The target, a DUF4367 domain-containing protein from Bacteroidales, offers a largely helical site where nonpolar side chains lie among charged ones. How can a small binder cover the greasy surface without cutting those charges off from water or a partner?

Target sequence: MNMKNIICLISFILLGIGCQKQNPHNKIMFKCVIFPTGMNSETYLIKMFEYGQLEVSYGIKTSDSEDEYFNKIINKKKITLSEGDFKIIKVLNSKLSGLNSIQKDEVRKGGWEIFLMSNGKKYHFYYGEYSSTSLGLLIEQIIKISPIKLNLHSWS

Starting minibinder, 89 residues: SDYNPAEDDVGDNPDMTPGERAEARQLRKDIRLFLKHLDGYPAVEGDVAELREEFKKMSRVEELQALEQQVYAVIRKAQDAKNAAEAAQ

Computed backbone of the complex, before any changes:
């Protein structure tokens, strides 16, 4: 048995694996889940892909979670953003890296809650908070360009 | 307005490190993109014109960071004006 040949084979396999990981079109830049606080299970799931595709799903979830699983999907659309829209989204998302993760610090009776997962951080807040930061601006840009209208109205 | 990549260049200012120059170039690129985006919002046309005049004079990281925060406030104002106009329809 030649251990030198085994070590070379293992090294070649590891390099081959790295070279074969080449499907960046499925890589998610950020994921956003938007849902009403404490009542209806209506939920928007937004996935922004690294190569400029935006996917929005609308449906019913029975949990207040950031996971992607719906009990029922009512509508789902995927579009390719214009270069201008994608560039704005990328810059706003890149500015989030300077912010710490956000945990919701009060309970409200109504409104819409947001989980935004980006750059290994989670931002959990109410719609309308952080409105003049890159975080709030990103949310409003998503609403503007979404192929499914996000009807984010207050609950009282 | 026409994109000119030379305007992202902050020169070889001896008071700035290479890292500071690189950061300033990136900030200028980002701010220029935001200002171009705001050209689509008539409600803030005057605010954008003022920001562009300030932008022409800035090369340092600290002042460009402060300008970027002003740009965010103008983006918010533009979004609010559009939302208010749509709600009135």
């Amino acid at each position: 048995m030649n251990m030198k040949n085994i070590i070379c084979l293992i090294s070649f396999i590891l390099l081959g694996i790295g070279c074969q990981k080449q499907n960046p079109h499925n890589k998610i830049m950020f994921k956003c889940v938007i849902f009403p606080t404490g009542m209806n299970s209506e939920t928007y799931l937004i996935k922004m892909f690294e190569y400029g595709q935006l996917e929005v799903s609308y449906g019913i979830k029975t949990s207040d979670s950031e996971d992607e699983y719906f009990n029922k999907i009512i509508n789902k659309k995927k579009i390719t953003l214009s270069e201008g829209d994608f560039k704005i989204i990328k810059v706003l998302n890149s500015k989030l890296s300077g912010l710490n993760s956000i945990q919701k610090d009060e309970v409200r009776k109504g409104g819409w809650e947001i989980f935004l997962m980006s750059n290994g951080k989670k931002y959990h807040f109410y719609y309308g908070e952080y409105s003049s930061t890159s975080l709030g601006l990103l949310i409003e840009q998503i609403i503007k360009i979404s192929p499914i209208k996000l009807n984010l109205h207050s609950w009282s | 307005s026409d994109y000119n990549p030379a305007e992202d260049d902050v020169g070889d200012n001896p008071d700035m490190t290479p890292g500071e120059r690189a950061e300033a170039r990136q900030l200028r690129k980002d701010i220029r993109l935001f200002l171009k985006h705001l050209d689509g919002y008539p409600a803030v046309e005057g605010d954008v014109a003022e920001l562009r005049e300030e932008f022409k004079k800035m090369s340092r990281v600290e002042e460009l960071q402060a300008l970027e925060q002003q740009v965010y406030a103008v983006i918010r104002k533009a979004q609010d004006a559009k939302n208010a106009a749509e709600a009135a329809q």

All structures and outcomes here come from comparing computed models of the interface, with nothing measured. Each step alters the parent sequence, meaning the best binder so far.

## Step 1: Q79->R

Problem: What does Q79->R do in binder helix 3?

Solution: It is predicted to be very harmful. Glutamine only grazes target L137, E140 and Q141, and with arginine the binder cannot be placed reliably. The longer side chain may not fit, despite the nearby acid.

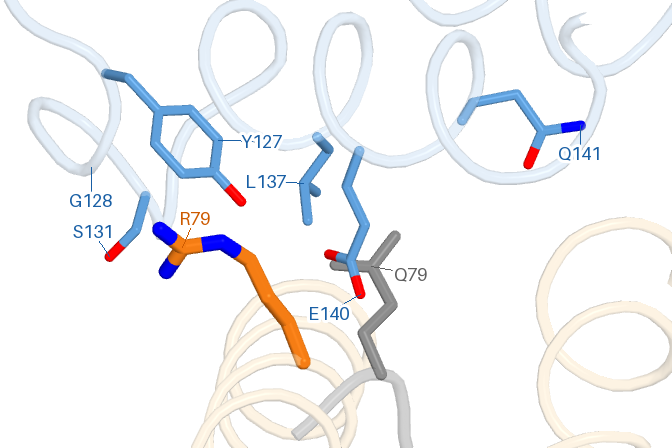
Q79->R near target L137, E140 and Q141, with the old side chain gray, the new one orange and target residues blue. In every panel, a dashed line is a polar contact in that particular model; the text goes by what most predictions agree on, which may be fewer bonds.

## Step 2: E68->P

Problem: How does E68->P, in the same helix, affect binding?

Solution: Predicted binding is far weaker. Glutamate forms a salt bridge with target K95, while the variant yields no dependable complex. Proline removes the charge and may also distort the helix.

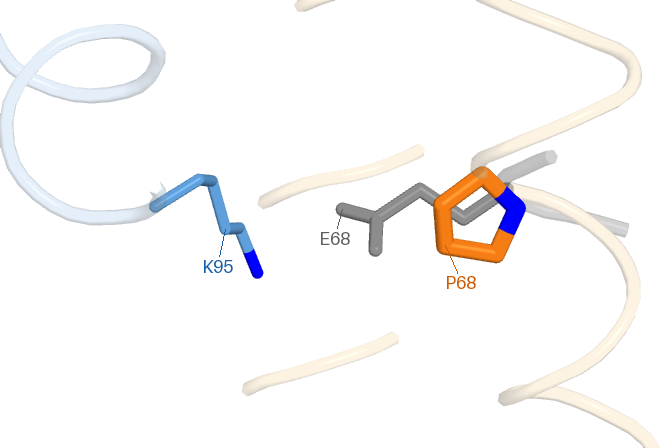
E68->P beside target K95, with the variant overlaid on the parent's pose.

## Step 3: H37->G

Problem: What follows from H37->G in binder helix 1?

Solution: This is expected to enhance affinity greatly. Histidine rests on target I88, whereas glycine just brushes target G84, K87 and I88. Binder L33, K36 and L38 gain contacts with target V91, K87 and I88, respectively, though binder F34 and I75 each lose one. Binder K82 also escapes the like charge of target K144. Removing bulk probably lets the helix settle better. The variant becomes the parent sequence.

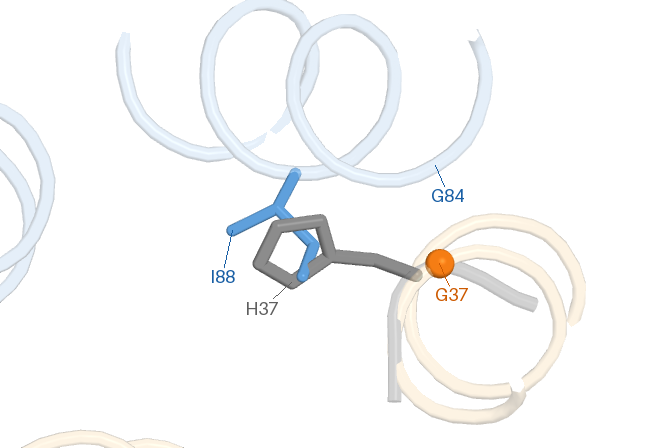
H37->G near target G84 and I88, with the old binder overlaid on the new pose.

## Step 4: Q79->R

Problem: With binder G37 in place, what does Q79->R do?

Solution: Again, predicted binding is much weaker. Glutamine now hydrogen-bonds to target Q141 and the backbone of target L137, and lies against target E140 and K144. Arginine leaves the binding mode uncertain, suggesting that this niche suits the smaller, neutral amide.

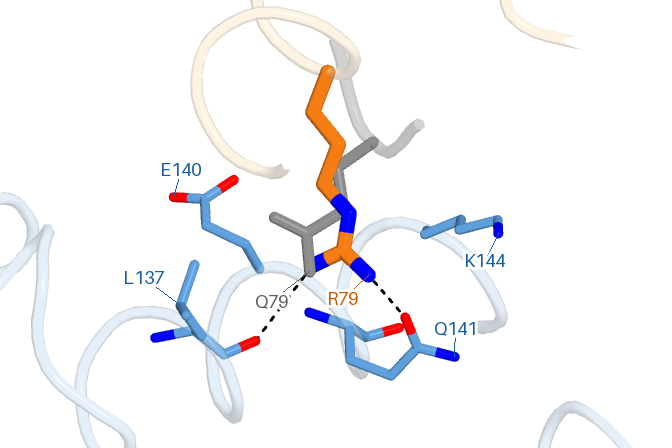
Q79->R among target L137, E140, Q141 and K144.

## Step 5: G37->D

Problem: How does G37->D fare in binder helix 1?

Solution: It is expected to reduce affinity sharply. Glycine's light contacts with target G84, K87 and I88 give way to an unreliable model. Since histidine and aspartate both trail glycine, space is probably tight here.

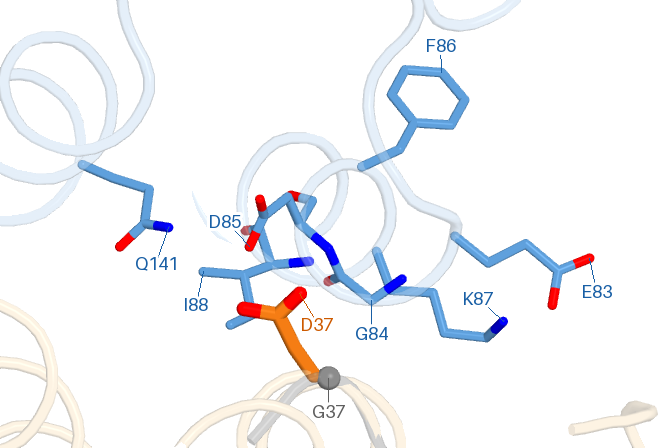
G37->D near target G84, K87 and I88, overlaid on the parent's pose.

## Step 6: Y41->S

Problem: What comes of Y41->S, in the loop after binder helix 1?

Solution: The change is predicted to be very harmful. Tyrosine covers target I88 and hydrogen-bonds to target D85 and Q141. Serine, apparently too short, keeps no lasting contact, and binder L33, K36 and L38 lose packing, although helix 3 gains some.

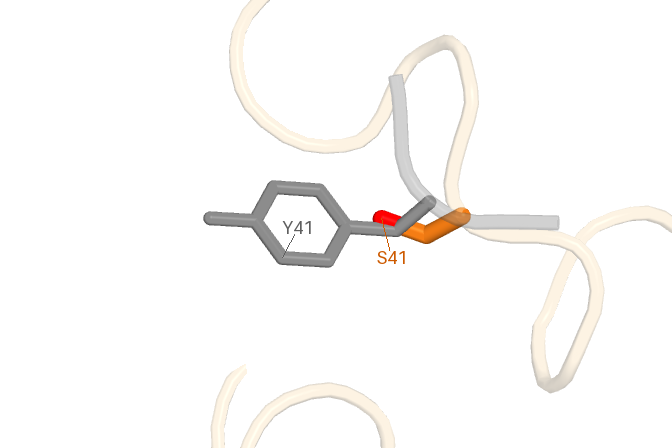
Y41->S, with the old binder overlaid on the new pose and no target residue near enough to draw.

## Step 7: Y72->E

Problem: What happens when Y72->E puts an acid into binder helix 3?

Solution: Much weaker binding is predicted. Both side chains touch target L137, but a carboxylate is probably a poor partner for leucine. Binder L38 also loses target I88, and binder Q79 and K82 lose contacts with target K144.

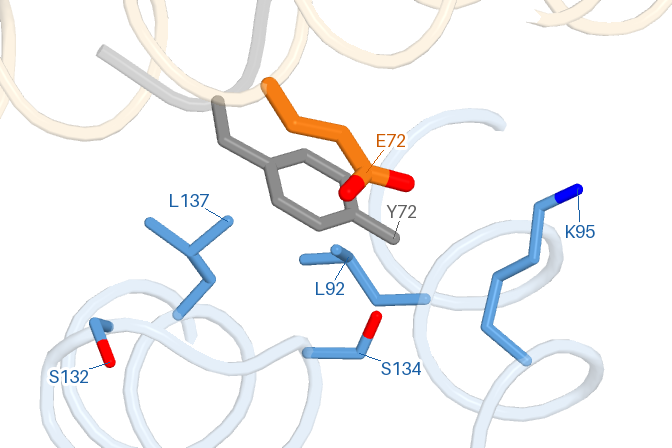
Y72->E near target L92, K95, S134 and L137.

## Step 8: R76->F

Problem: One turn along, what is the effect of R76->F?

Solution: It is expected to reduce affinity greatly. Arginine lies on target L137 and hydrogen-bonds to the backbone of target S131. Phenylalanine touches target L137, E140 and K144 but cannot make that bond, and binder Q79 and K82 lose their bonds to the target backbone too. New contacts seemingly cannot compensate.

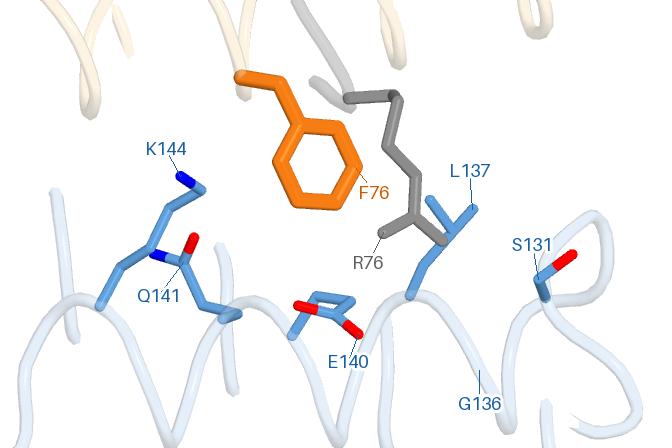
R76->F near target S131, L137, E140 and K144.

## Step 9: G40->Y

Problem: How does G40->Y, at the end of binder helix 1, play out?

Solution: Predicted binding is stronger. Glycine has no consistent partner, while tyrosine lies across target E83, G84 and K87 and hydrogen-bonds to that glutamate. Neighboring contacts shift as well, but the added coverage plausibly explains the gain. Y40 joins G37 in the parent sequence.

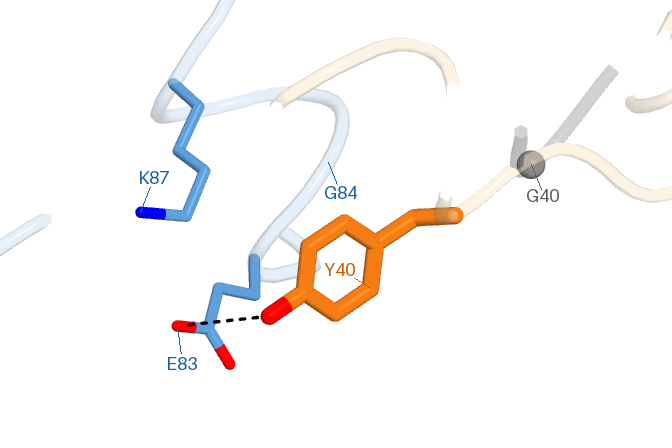
G40->Y beside target E83, G84 and K87.

## Step 10: L38->R

Problem: What does L38->R do in binder helix 1?

Solution: It is predicted to be highly harmful. Leucine sits against target I88, and no trustworthy complex emerges with arginine. A long, charged side chain likely disrupts a snug nonpolar contact.

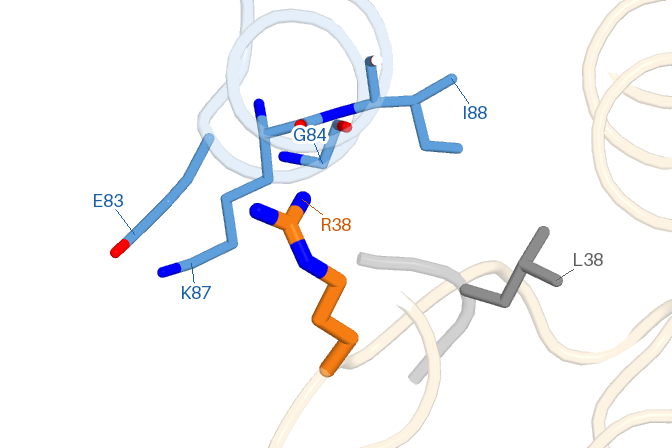
L38->R near target G84, K87 and I88, overlaid on the parent's pose.

## Step 11: Y41->F

Problem: What if Y41->F removes a hydroxyl from the binder loop?

Solution: The change is predicted to be harmless, with no clear gain, so tyrosine stays. Phenylalanine keeps the packing against target G84 and I88, while hydrogen bonds to target D85 vanish, as does the one from binder Y40 to target E83. Given the serine result, the ring appears to matter most.

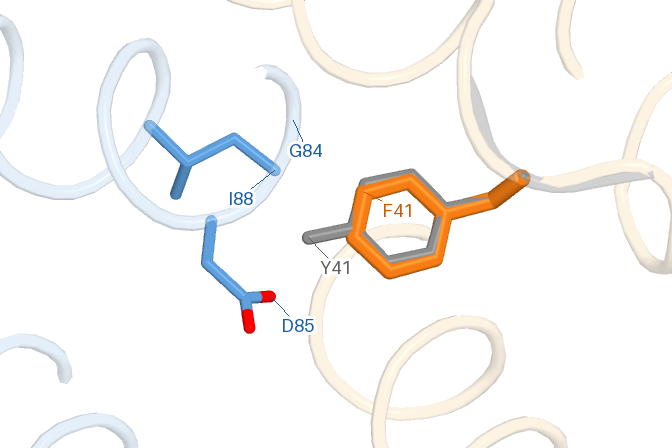
Y41->F beside target G84, D85 and I88.

## Step 12: Y72->F

Problem: How does binder helix 3 respond to Y72->F?

Solution: Predicted binding is about the same, and the parent sequence stands. Either ring contacts target T133, S134 and L137, though binder Y40 again loses its hydrogen bond. Alongside the glutamate result, this suggests that the position needs its ring more than its hydroxyl.

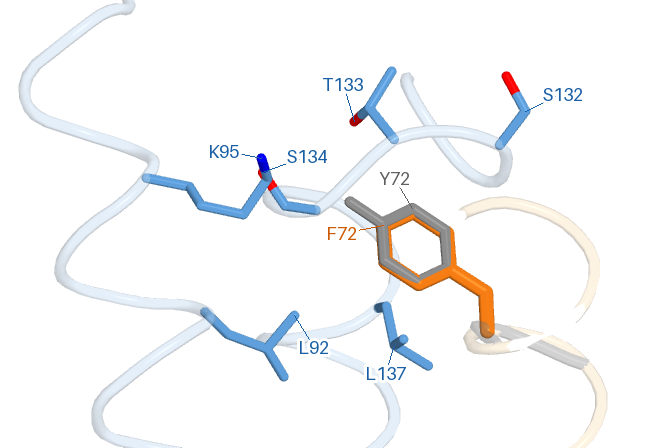
Y72->F near target T133, S134 and L137.

## Step 13: L33->R

Problem: What results from L33->R in binder helix 1?

Solution: Weaker binding is predicted. Both residues touch target V91, but leucine is probably the better match for valine. Elsewhere, hydrogen bonds are both gained and lost, so the contacts offer no clean explanation.

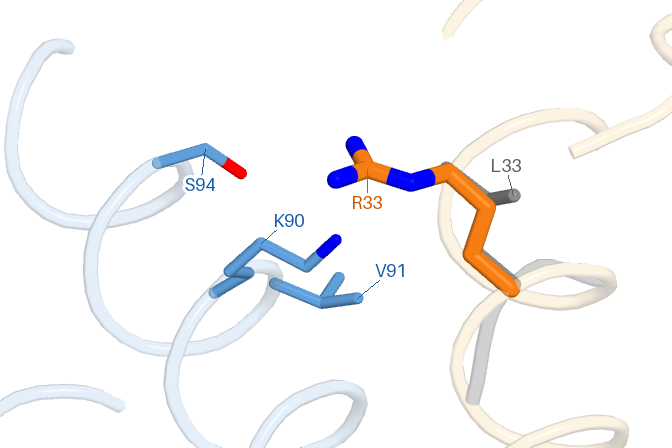
L33->R near target K90, V91 and S94.

## Step 14: L38->W

Problem: How does L38->W, an aromatic change in binder helix 1, fare?

Solution: It is expected to reduce affinity severely. Leucine meets target I88, whereas the tryptophan variant finds no convincing placement. With arginine also disfavored, size may be the shared difficulty.

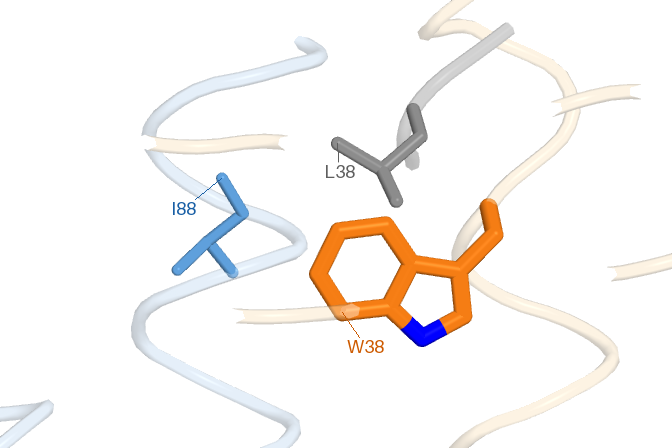
L38->W beside target I88.

## Step 15: D80->S

Problem: What does D80->S do in binder helix 3?

Solution: It is predicted to be harmless, but brings no clear advantage and is not kept. Aspartate's salt bridge with target K144 gives way to a glancing contact, so that bridge probably contributes little.

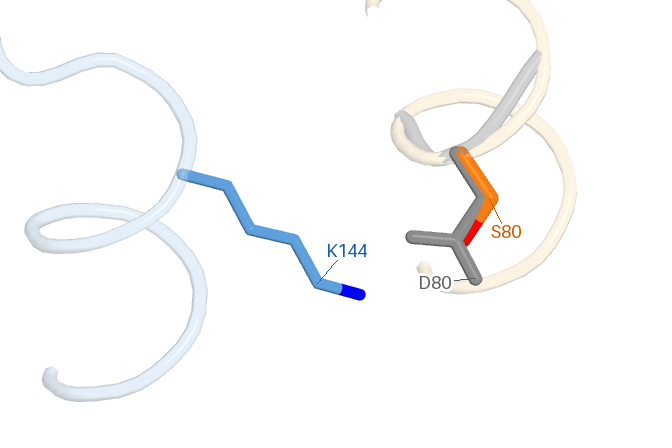
D80->S beside target K144.

## What the target asks of a binder

The best design carries H37->G + G40->Y, and its predicted binding is far stronger than that of the start, with a confidently modelled interface.

Final sequence: SDYNPAEDDVGDNPDMTPGERAEARQLRKDIRLFLKGLDYYPAVEGDVAELREEFKKMSRVEELQALEQQVYAVIRKAQDAKNAAEAAQ

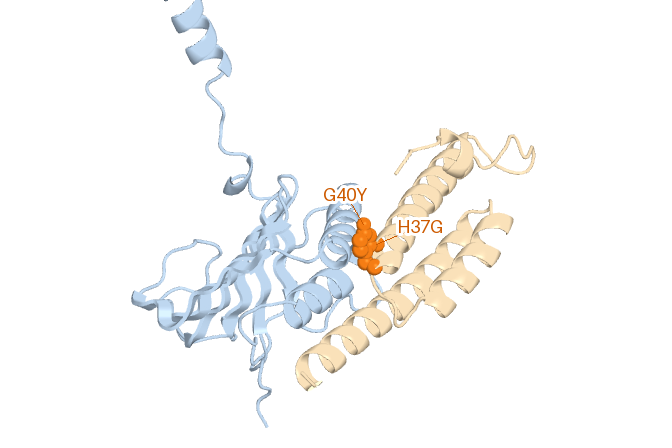
The final complex, with the target pale blue, the binder pale orange and the changes H37->G + G40->Y as orange spheres.

Along binder helix 1 and its loop, the predictions favor leucines at 33 and 38 against target V91 and I88, glycine at 37, and aromatic rings at 40 and 41. Binder F34 and I75 add nonpolar packing, although neither is varied.

In binder helix 3, they favor a ring at 72 over target L137, arginine at 76 reaching the backbone of target S131, and glutamine at 79 beside target Q141. Glutamate at 68 pairs with target K95, but is compared only with proline. The binder's hydroxyls at 41 and 72 and its charge at 80 each appear dispensable.

The predictions argue against histidine or aspartate at binder position 37, larger residues at 38, arginine at 33 or 79, proline at 68, phenylalanine at 76, and giving up the ring at 41 or 72.